Student: What surface of the target, the SsrA-binding protein from a Rickettsiales bacterium, does this minibinder cover?
The target sequence: MSKLNSKIFQNRKAKYNFQIFEKYEAGIVLNGNEVRSIRDGKVVLDNAYGIIKTNEIWVLNLFIDLKNYKKDFNESNNTRPKKLLLNRKEIEKIALKIKNNGMTMVPLNLHFNKKGKIKIDIGISKGRKKSDLRDYKKDQDWKRQKQRIAKDL
The starting binder: DEEEREAKRKEAREILEQTMQFIRNQAKFFLQDLKENGGEGSEEELRAFIAQLASMLSSAKSFVFRVLNESSDDDDDDDDDDDDEDDDD

Predicted complex (target, then binder):
């Protein structure tokens, strides 16, 4: 396993700010300079969010610093919309929750799969209250840290 | 085509509605957090929150403008005179 496959870029505010009801792993359409910048850690997820357009999911306001690539550098290019790759059934399910329940999508992390491709986890969410945050932390500790998280070390 | 323009306006509206829903969720959390923290650093946090909102609106605006302009610019690529046999009739 290469070191690339172990890198994860977390949206640290997401679990504070949002209650996550479901999580989906998706591909993300990037150009080569964006991939390089993410590998260099020049990515910020904190203000990013997802939307649905024409039965496709897009992530807006995902910041990738392209300063070192003059051809691609423009402030708007740093946050250009990025299309996500999900199967149609997943997109349809998400669309219903967004429309019917007033839910939103928030990127949770960027990571690499076994082949070194960048993947993104999207959470289907609502805003979180402080009391909900305490319950979330307790539930996380209980639920299954012991089986999945601890074993994957 | 007017149907296509209407579809684009619908797409733009949906992008804005989803952006506004996300902003509402962020604002609700920010206001709750501000109430509990009691003040220190609150101006700095407020400025950061305003900057966050501005960034999200700018990204949504750019995407909306792209959607609204996309196919009106491309309608003329079909300049092959399909011989309208005269649409006025």
């Amino acid at each position: 396993m290469s070191k690339l496959n172990s890198k994860i870029f977390q949206n640290r505010k997401a679990k504070y700010n949002f209650q996550i009801f479901e999580k989906y792993e998706a591909g993300i359409v990037l150009n080569g300079n964006e991939v390089r910048s993410i590998r260099d850690g020049k990515v910020v997820l904190d203000n990013a969010y997802g939307i649905i357009k024409t039965n496709e999911i897009w992530v807006l306001n995902l910041f990738i610093d392209l300063k070192n690539y003059k051809k691609d550098f423009n402030e708007s290019n740093n946050t250009r919309p990025k299309k996500l790759l999900l199967n149609r059934k997943e997109i349809e399910k998400i669309a219903l929750k967004i429309k019917n329940n007033g839910m939103t999508m928030v990127p949770l992390n960027l990571h690499f799969n076994k082949k070194g491709k960048i993947k993104i986890d999207i959470g289907i969410s609502k805003g979180r209250k402080k009391s909900d945050l305490r319950d979330y932390k307790k539930d996380q500790d209980w639920k299954r840290q012991k089986q999945r998280i601890a074993k994957d070390l | 085509d007017e149907e296509e323009r209407e579809a684009k306006r619908k797409e733009a509206r949906e992008i804005l509605e989803q952006t506004m829903q996300f902003i509402r969720n962020q604002a609700k959390f920010f206001l709750q957090d501000l109430k509990e923290n009691g003040g220190e650093g609150s101006e700095e946090e407020l400025r950061a929150f305003i900057a966050q909102l501005a960034s999200m609106l700018s990204s949504a605006k750019s995407f909306v403008f792209r959607v609204l302009n996309e196919s009106s610019d491309d309608d003329d690529d079909d300049d092959d005179d399909d011989d309208d046999e005269d649409d006025d009739d």

Tutor: Two binder helices lie across the target's strands and neighbouring loops, covering Phe18, Tyr49, Ile51 and Lys53. Every structure and change in binding we discuss is a prediction, not a measurement. Each trial modifies the template, the best design up to that point.

Student: The first trial makes the replacements E11I, I15A, E36R and F63E. What do the original residues touch?

Tutor: Glu11 meets target Lys53 and hydrogen-bonds to Thr54, Ile15 grazes Ile51 and Lys53, and Glu36 meets Lys130. Phe63 nestles among target Ile51, Lys53, Trp58, Leu60 and Pro81. Predicted affinity is lower. The binder moves, the Thr54 hydrogen bond goes, and Glu63 keeps only Lys53, as a salt bridge. Charge probably suits that largely hydrophobic patch poorly, though any of the replacements could contribute.

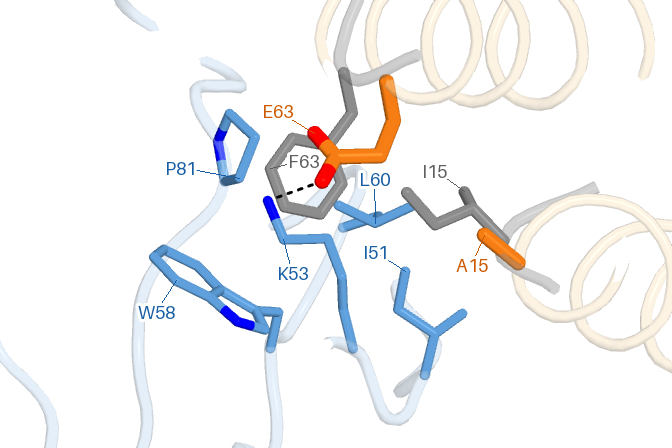
F63E and I15A near target Ile51, Lys53 and Trp58, with old side chains gray, new ones orange and target residues blue. Here and below, any dashes link polar atoms that lie close in one sampled model; the discussion ignores those that don't recur across predictions.

Student: What about E11D, F22M, Q52Y and M56Q?

Tutor: Besides Glu11's contacts, these involve Phe22 against target Phe18, Tyr49 and Thr104, Gln52 hydrogen-bonded to Asn47, and Met56 against Tyr49. The variant has lower predicted affinity. Its placement is uncertain, so contacts cannot tell us why.

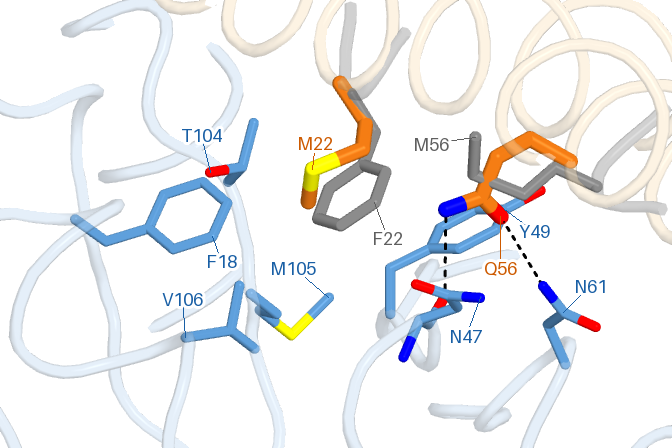
F22M and M56Q beside target Phe18, Asn47 and Tyr49.

Student: And F22I alone, replacing the ring that meets target Phe18, Tyr49 and Thr104?

Tutor: Again predicted affinity is lower. Ile22 retains Tyr49 and Thr104 but loses Phe18, and the binder repositions. The aromatic ring seems to span this site better than a shorter, branched side chain.

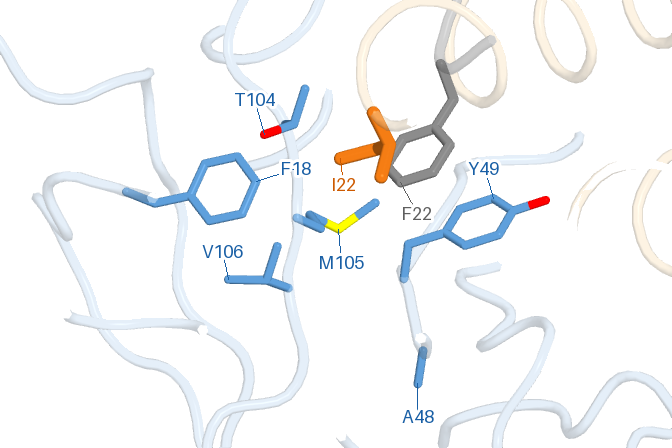
F22I among target Phe18, Tyr49 and Thr104.

Student: Next come T19S, F22K, Q32N and M56I.

Tutor: Thr19 hydrogen-bonds to target Tyr49, which Phe22 and Met56 also touch, while Gln32 brushes Arg128. Predicted affinity is much lower, with no reliable binding arrangement. Disturbing so much around Tyr49, including adding a charge, is a plausible cause.

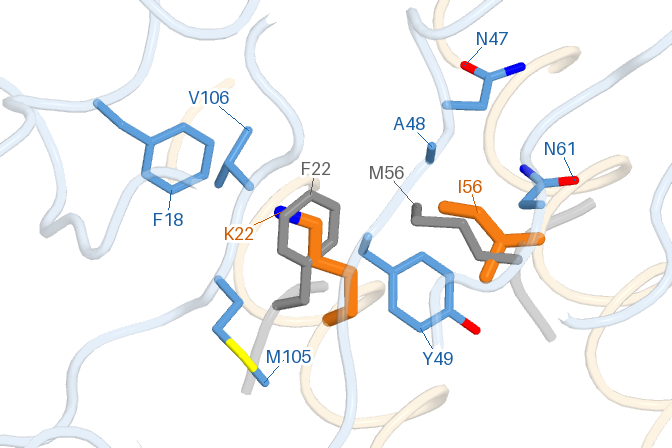
F22K and M56I near target Phe18, Asn47 and Tyr49.

Student: How does the combination E11M, I15L, N25E and M56F fare?

Tutor: Glu11 and Ile15 sit by target Lys53, Asn25 touches Gly127, and Met56 rests on Tyr49. Together the replacements give lower predicted affinity. In an altered orientation, Glu25 hydrogen-bonds to Gly127's backbone and Phe56 adds Asn47, but Met11 loses Thr54. That loss may matter, although nothing here isolates it.

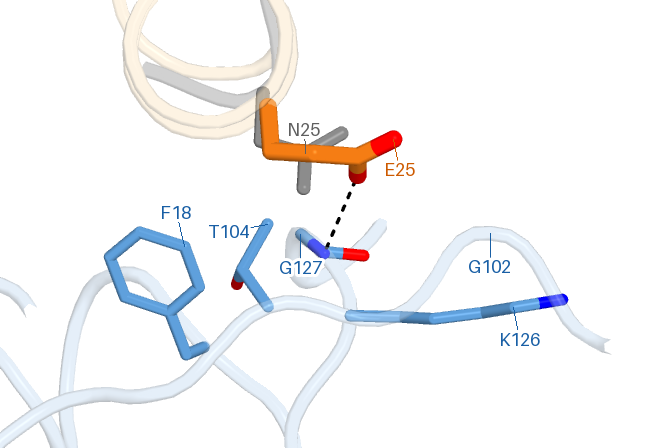
N25E near target Phe18, Thr104 and Gly127.

Student: What happens with A60N?

Tutor: Binder Ala60 makes only glancing contact with target Tyr49 and Leu60. Predicted affinity is far lower, and the complex becomes uncertain. Perhaps there is little room for a larger, polar group: a lightly touching residue may matter because it is small.

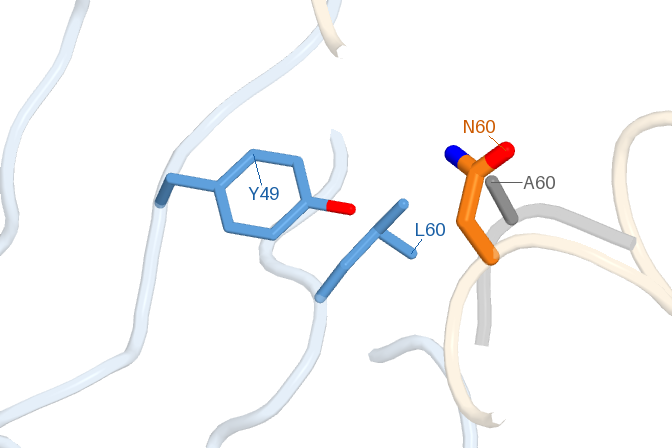
A60N beside target Tyr49 and Leu60.

Student: Suppose F63L is the only replacement.

Tutor: Phe63 fills the patch formed by target Ile51, Lys53, Trp58, Leu60 and Pro81. With leucine, predicted affinity is lower. Ile51 and Trp58 drop out of contact as the binder shifts. Hydrophobicity alone seems insufficient, and the ring's breadth probably counts.

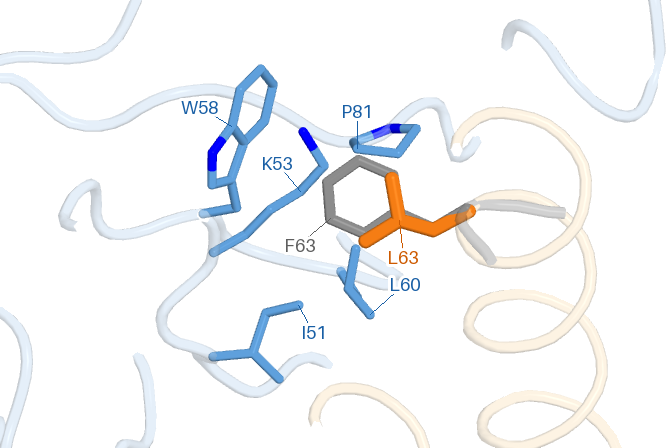
F63L among target Ile51, Trp58, Leu60 and Pro81.

Student: What does Q18L do?

Tutor: Binder Gln18 lies against target Ile51 and Ile52, hydrogen-bonding to Ile52's backbone. The replacement leaves predicted affinity much lower and the binder's position unresolved. Leucine might seem suited to those neighbours, but its side chain cannot hydrogen-bond, which is the likely problem.

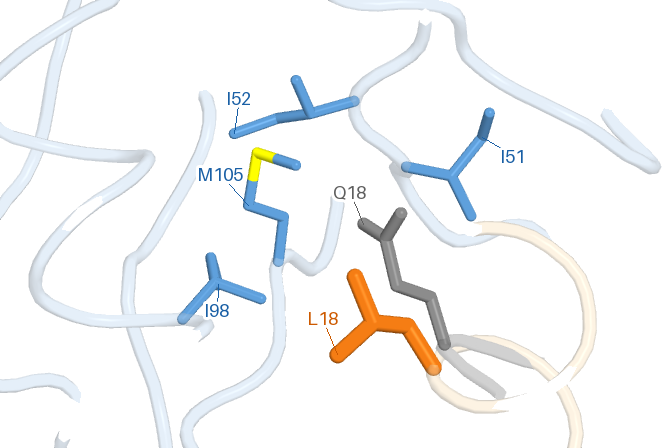
Q18L near target Ile51, Ile52 and Ile98, with the variant laid onto the earlier design's pose.

Student: E36K reverses a charge that touches target Lys130. Does it matter?

Tutor: Predicted affinity is about the same, and the template stays. Lys36 meets target Lys137 instead, suggesting that the original contact contributes little.

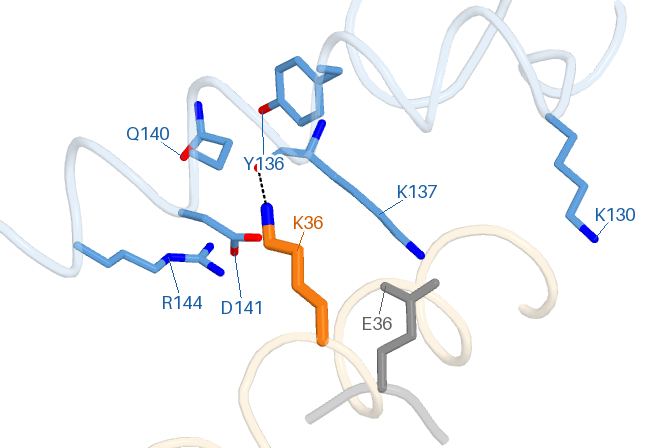
E36K near target Lys130 and Lys137.

Student: And Q18V, at the glutamine bonded to target Ile52's backbone?

Tutor: Much lower predicted affinity follows, again without a dependable placement. Valine and leucine differ in shape but both lack the amide, strengthening the inference that this hydrogen bond matters.

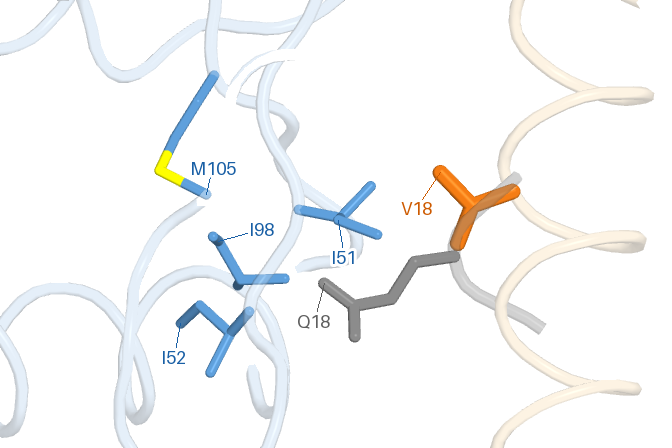
Q18V beside target Ile51, Ile52 and Ile98.

Student: What about Q32P, within the first helix?

Tutor: Gln32 only skims target Arg128. Predicted affinity is essentially unchanged, so the replacement is not kept. Pro32 brushes Lys130, and small contact changes occur elsewhere. Proline often disrupts helices, but this peripheral position appears tolerant.

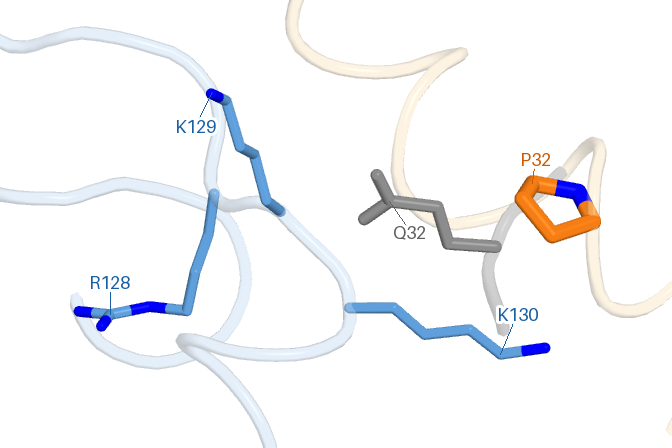
Q32P near target Arg128, Lys129 and Lys130.

Student: Then F29L?

Tutor: Phe29 leans against target Tyr16 and Asn17. Predicted affinity holds about level, and the template stands. Leu29 keeps only Asn17, so the ring's contact with Tyr16 looks dispensable.

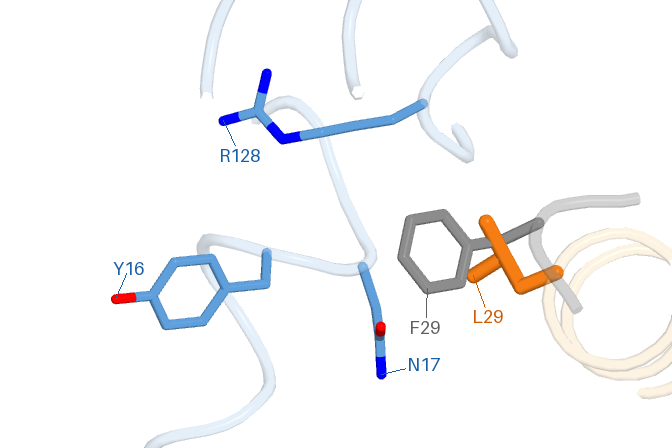
F29L beside target Tyr16 and Asn17.

Student: And N25F?

Tutor: Asn25 touches just target Gly127. Predicted affinity is much higher, and this becomes the template. Phe25 reaches target Phe18, Thr104 and Lys126 as well, probably burying surface that asparagine leaves uncovered. Binder Phe22 also gains target Val106, and Gln26 hydrogen-bonds to Asn17, while Glu36 lets go of Lys130.

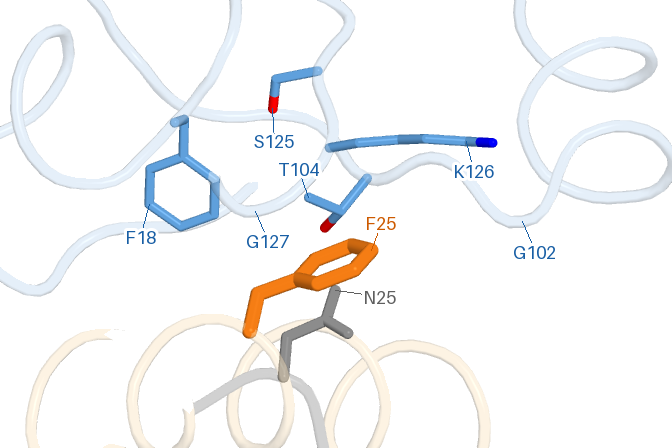
N25F among target Phe18, Thr104, Lys126 and Gly127.

Student: With Phe25 in place, what do Q21R, F29A, D84Y and D88N do?

Tutor: Gln21 hydrogen-bonds to target Gly102's backbone, and Phe29 now touches Tyr16, Asn17 and Tyr136. Both aspartates lie in the binder's tail, without lasting target contact. Predicted affinity is higher, so all these replacements enter the template. Arg21 hydrogen-bonds to the backbones of target Ile98 and Met103, Ala29 keeps only Asn17, and the tail positions remain free. Arginine's reach and multiple hydrogen-bond donors may help, but its share cannot be separated.

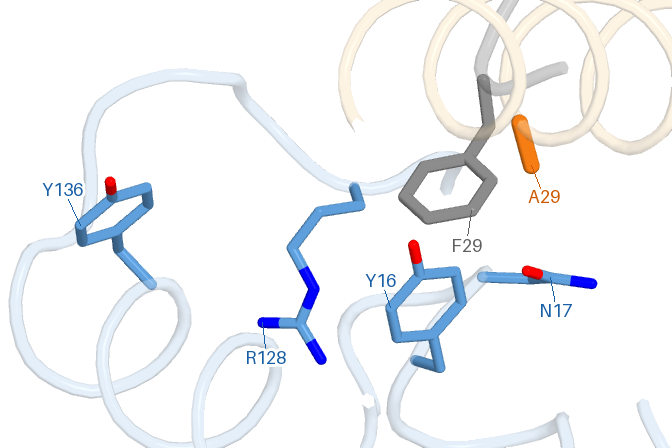
F29A near target Tyr16, Asn17 and Tyr136.

Student: What about D77E, where the aspartate has no stable target partner?

Tutor: There is no appreciable change in predicted affinity, and it is not adopted. Glu77 finds no partner either, as might be expected for a similar residue away from the interface.

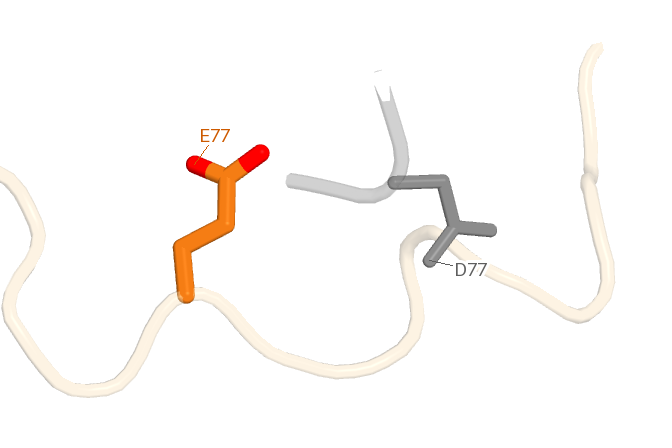
D77E, with the old binder laid onto the new pose and no target residue close enough to draw.

Student: How about R21H, F25M, M56Q and E70K?

Tutor: Arg21 bonds to the backbones of target Ile98 and Met103, Phe25 covers the Phe18 patch, Met56 touches Tyr49, and Glu70 forms a salt bridge with Lys53. Predicted affinity comes out similar, leaving the template in place. The binder shifts and the salt bridge disappears, but Met25 keeps the ring's partners. His21 hydrogen-bonds to target Gly102's backbone, and Gln56 to Asn47's. Gains may offset losses, and position 25 apparently accepts another sizeable hydrophobic residue.

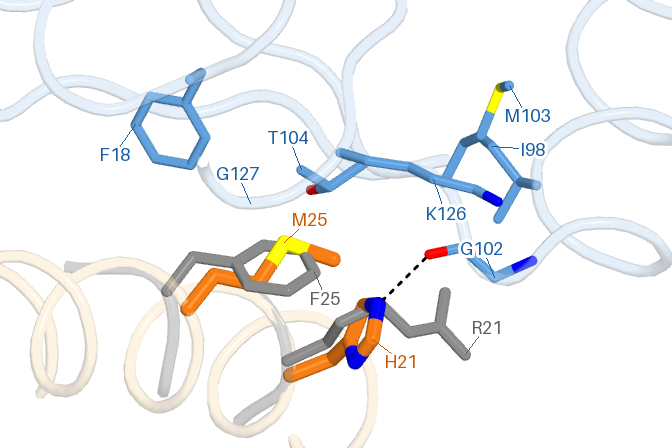
F25M and R21H near target Phe18, Gly102 and Thr104.

Student: And Q18Y, T19W, F22I and Q26N?

Tutor: Gln18 bonds to target Ile52's backbone, Thr19 to Tyr49, and Gln26 to Asn17 and Asn47. Phe22 contacts target Phe18, Asn47, Tyr49 and Val106. Predicted affinity is far lower, and no trustworthy arrangement emerges. Losing the Gln18 amide and Phe22 ring fits the earlier single replacements, though crowding by tryptophan could contribute too.

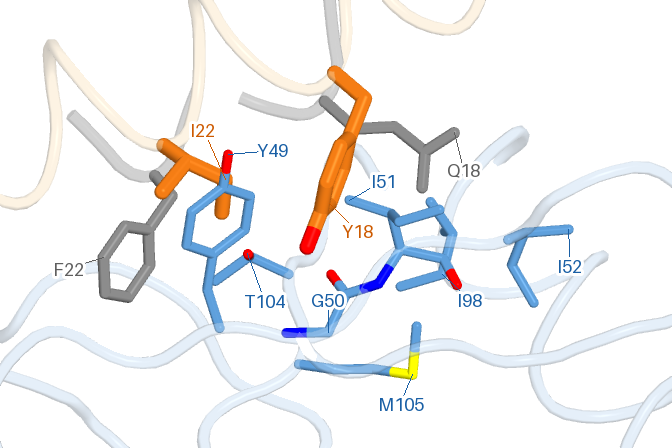
Q18Y and F22I near target Tyr49, Ile51 and Ile52, with the variant laid onto the earlier design's pose.

Student: Which design is best overall?

Tutor: The one carrying Q21R, N25F, F29A, D84Y and D88N. Its modelled interface is confident, and its predicted affinity is much higher than the starting binder's.
Its sequence: DEEEREAKRKEAREILEQTMRFIRFQAKAFLQDLKENGGEGSEEELRAFIAQLASMLSSAKSFVFRVLNESSDDDDDDDDDDDYEDDND

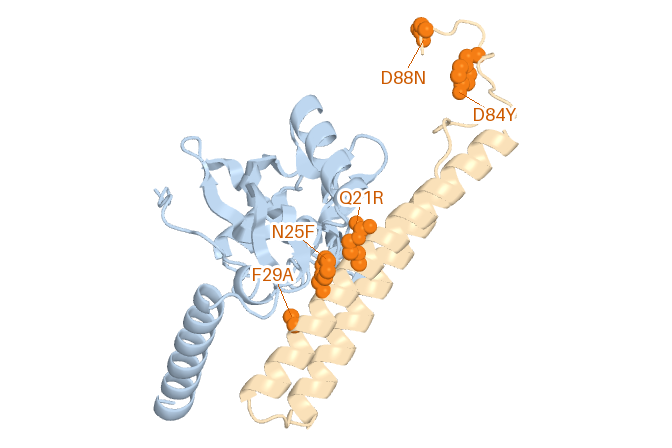
The whole final complex, with the target pale blue, the binder pale orange and side chains that differ from the start as orange spheres.

Student: So what does this target want from a binder?

Tutor: The predictions favor aromatic rings at binder position 22, by target Phe18 and Tyr49, and at 63, by Ile51 and Trp58. Position 25 wants hydrophobic bulk over target Phe18 and Thr104, with phenylalanine best supported. Keep Gln18 for its bond to target Ile52's backbone, and keep binder position 60 small. Hydrogen bonds from Thr19 to target Tyr49 and from Arg21 to the target backbone accompany the best design, though neither is tested alone.

Binder positions 29, 32 and 36 look forgiving, as does the tail where tested. Avoid swapping the rings at 22 or 63 for smaller side chains, putting a purely hydrophobic residue at 18, or placing a larger polar one at 60.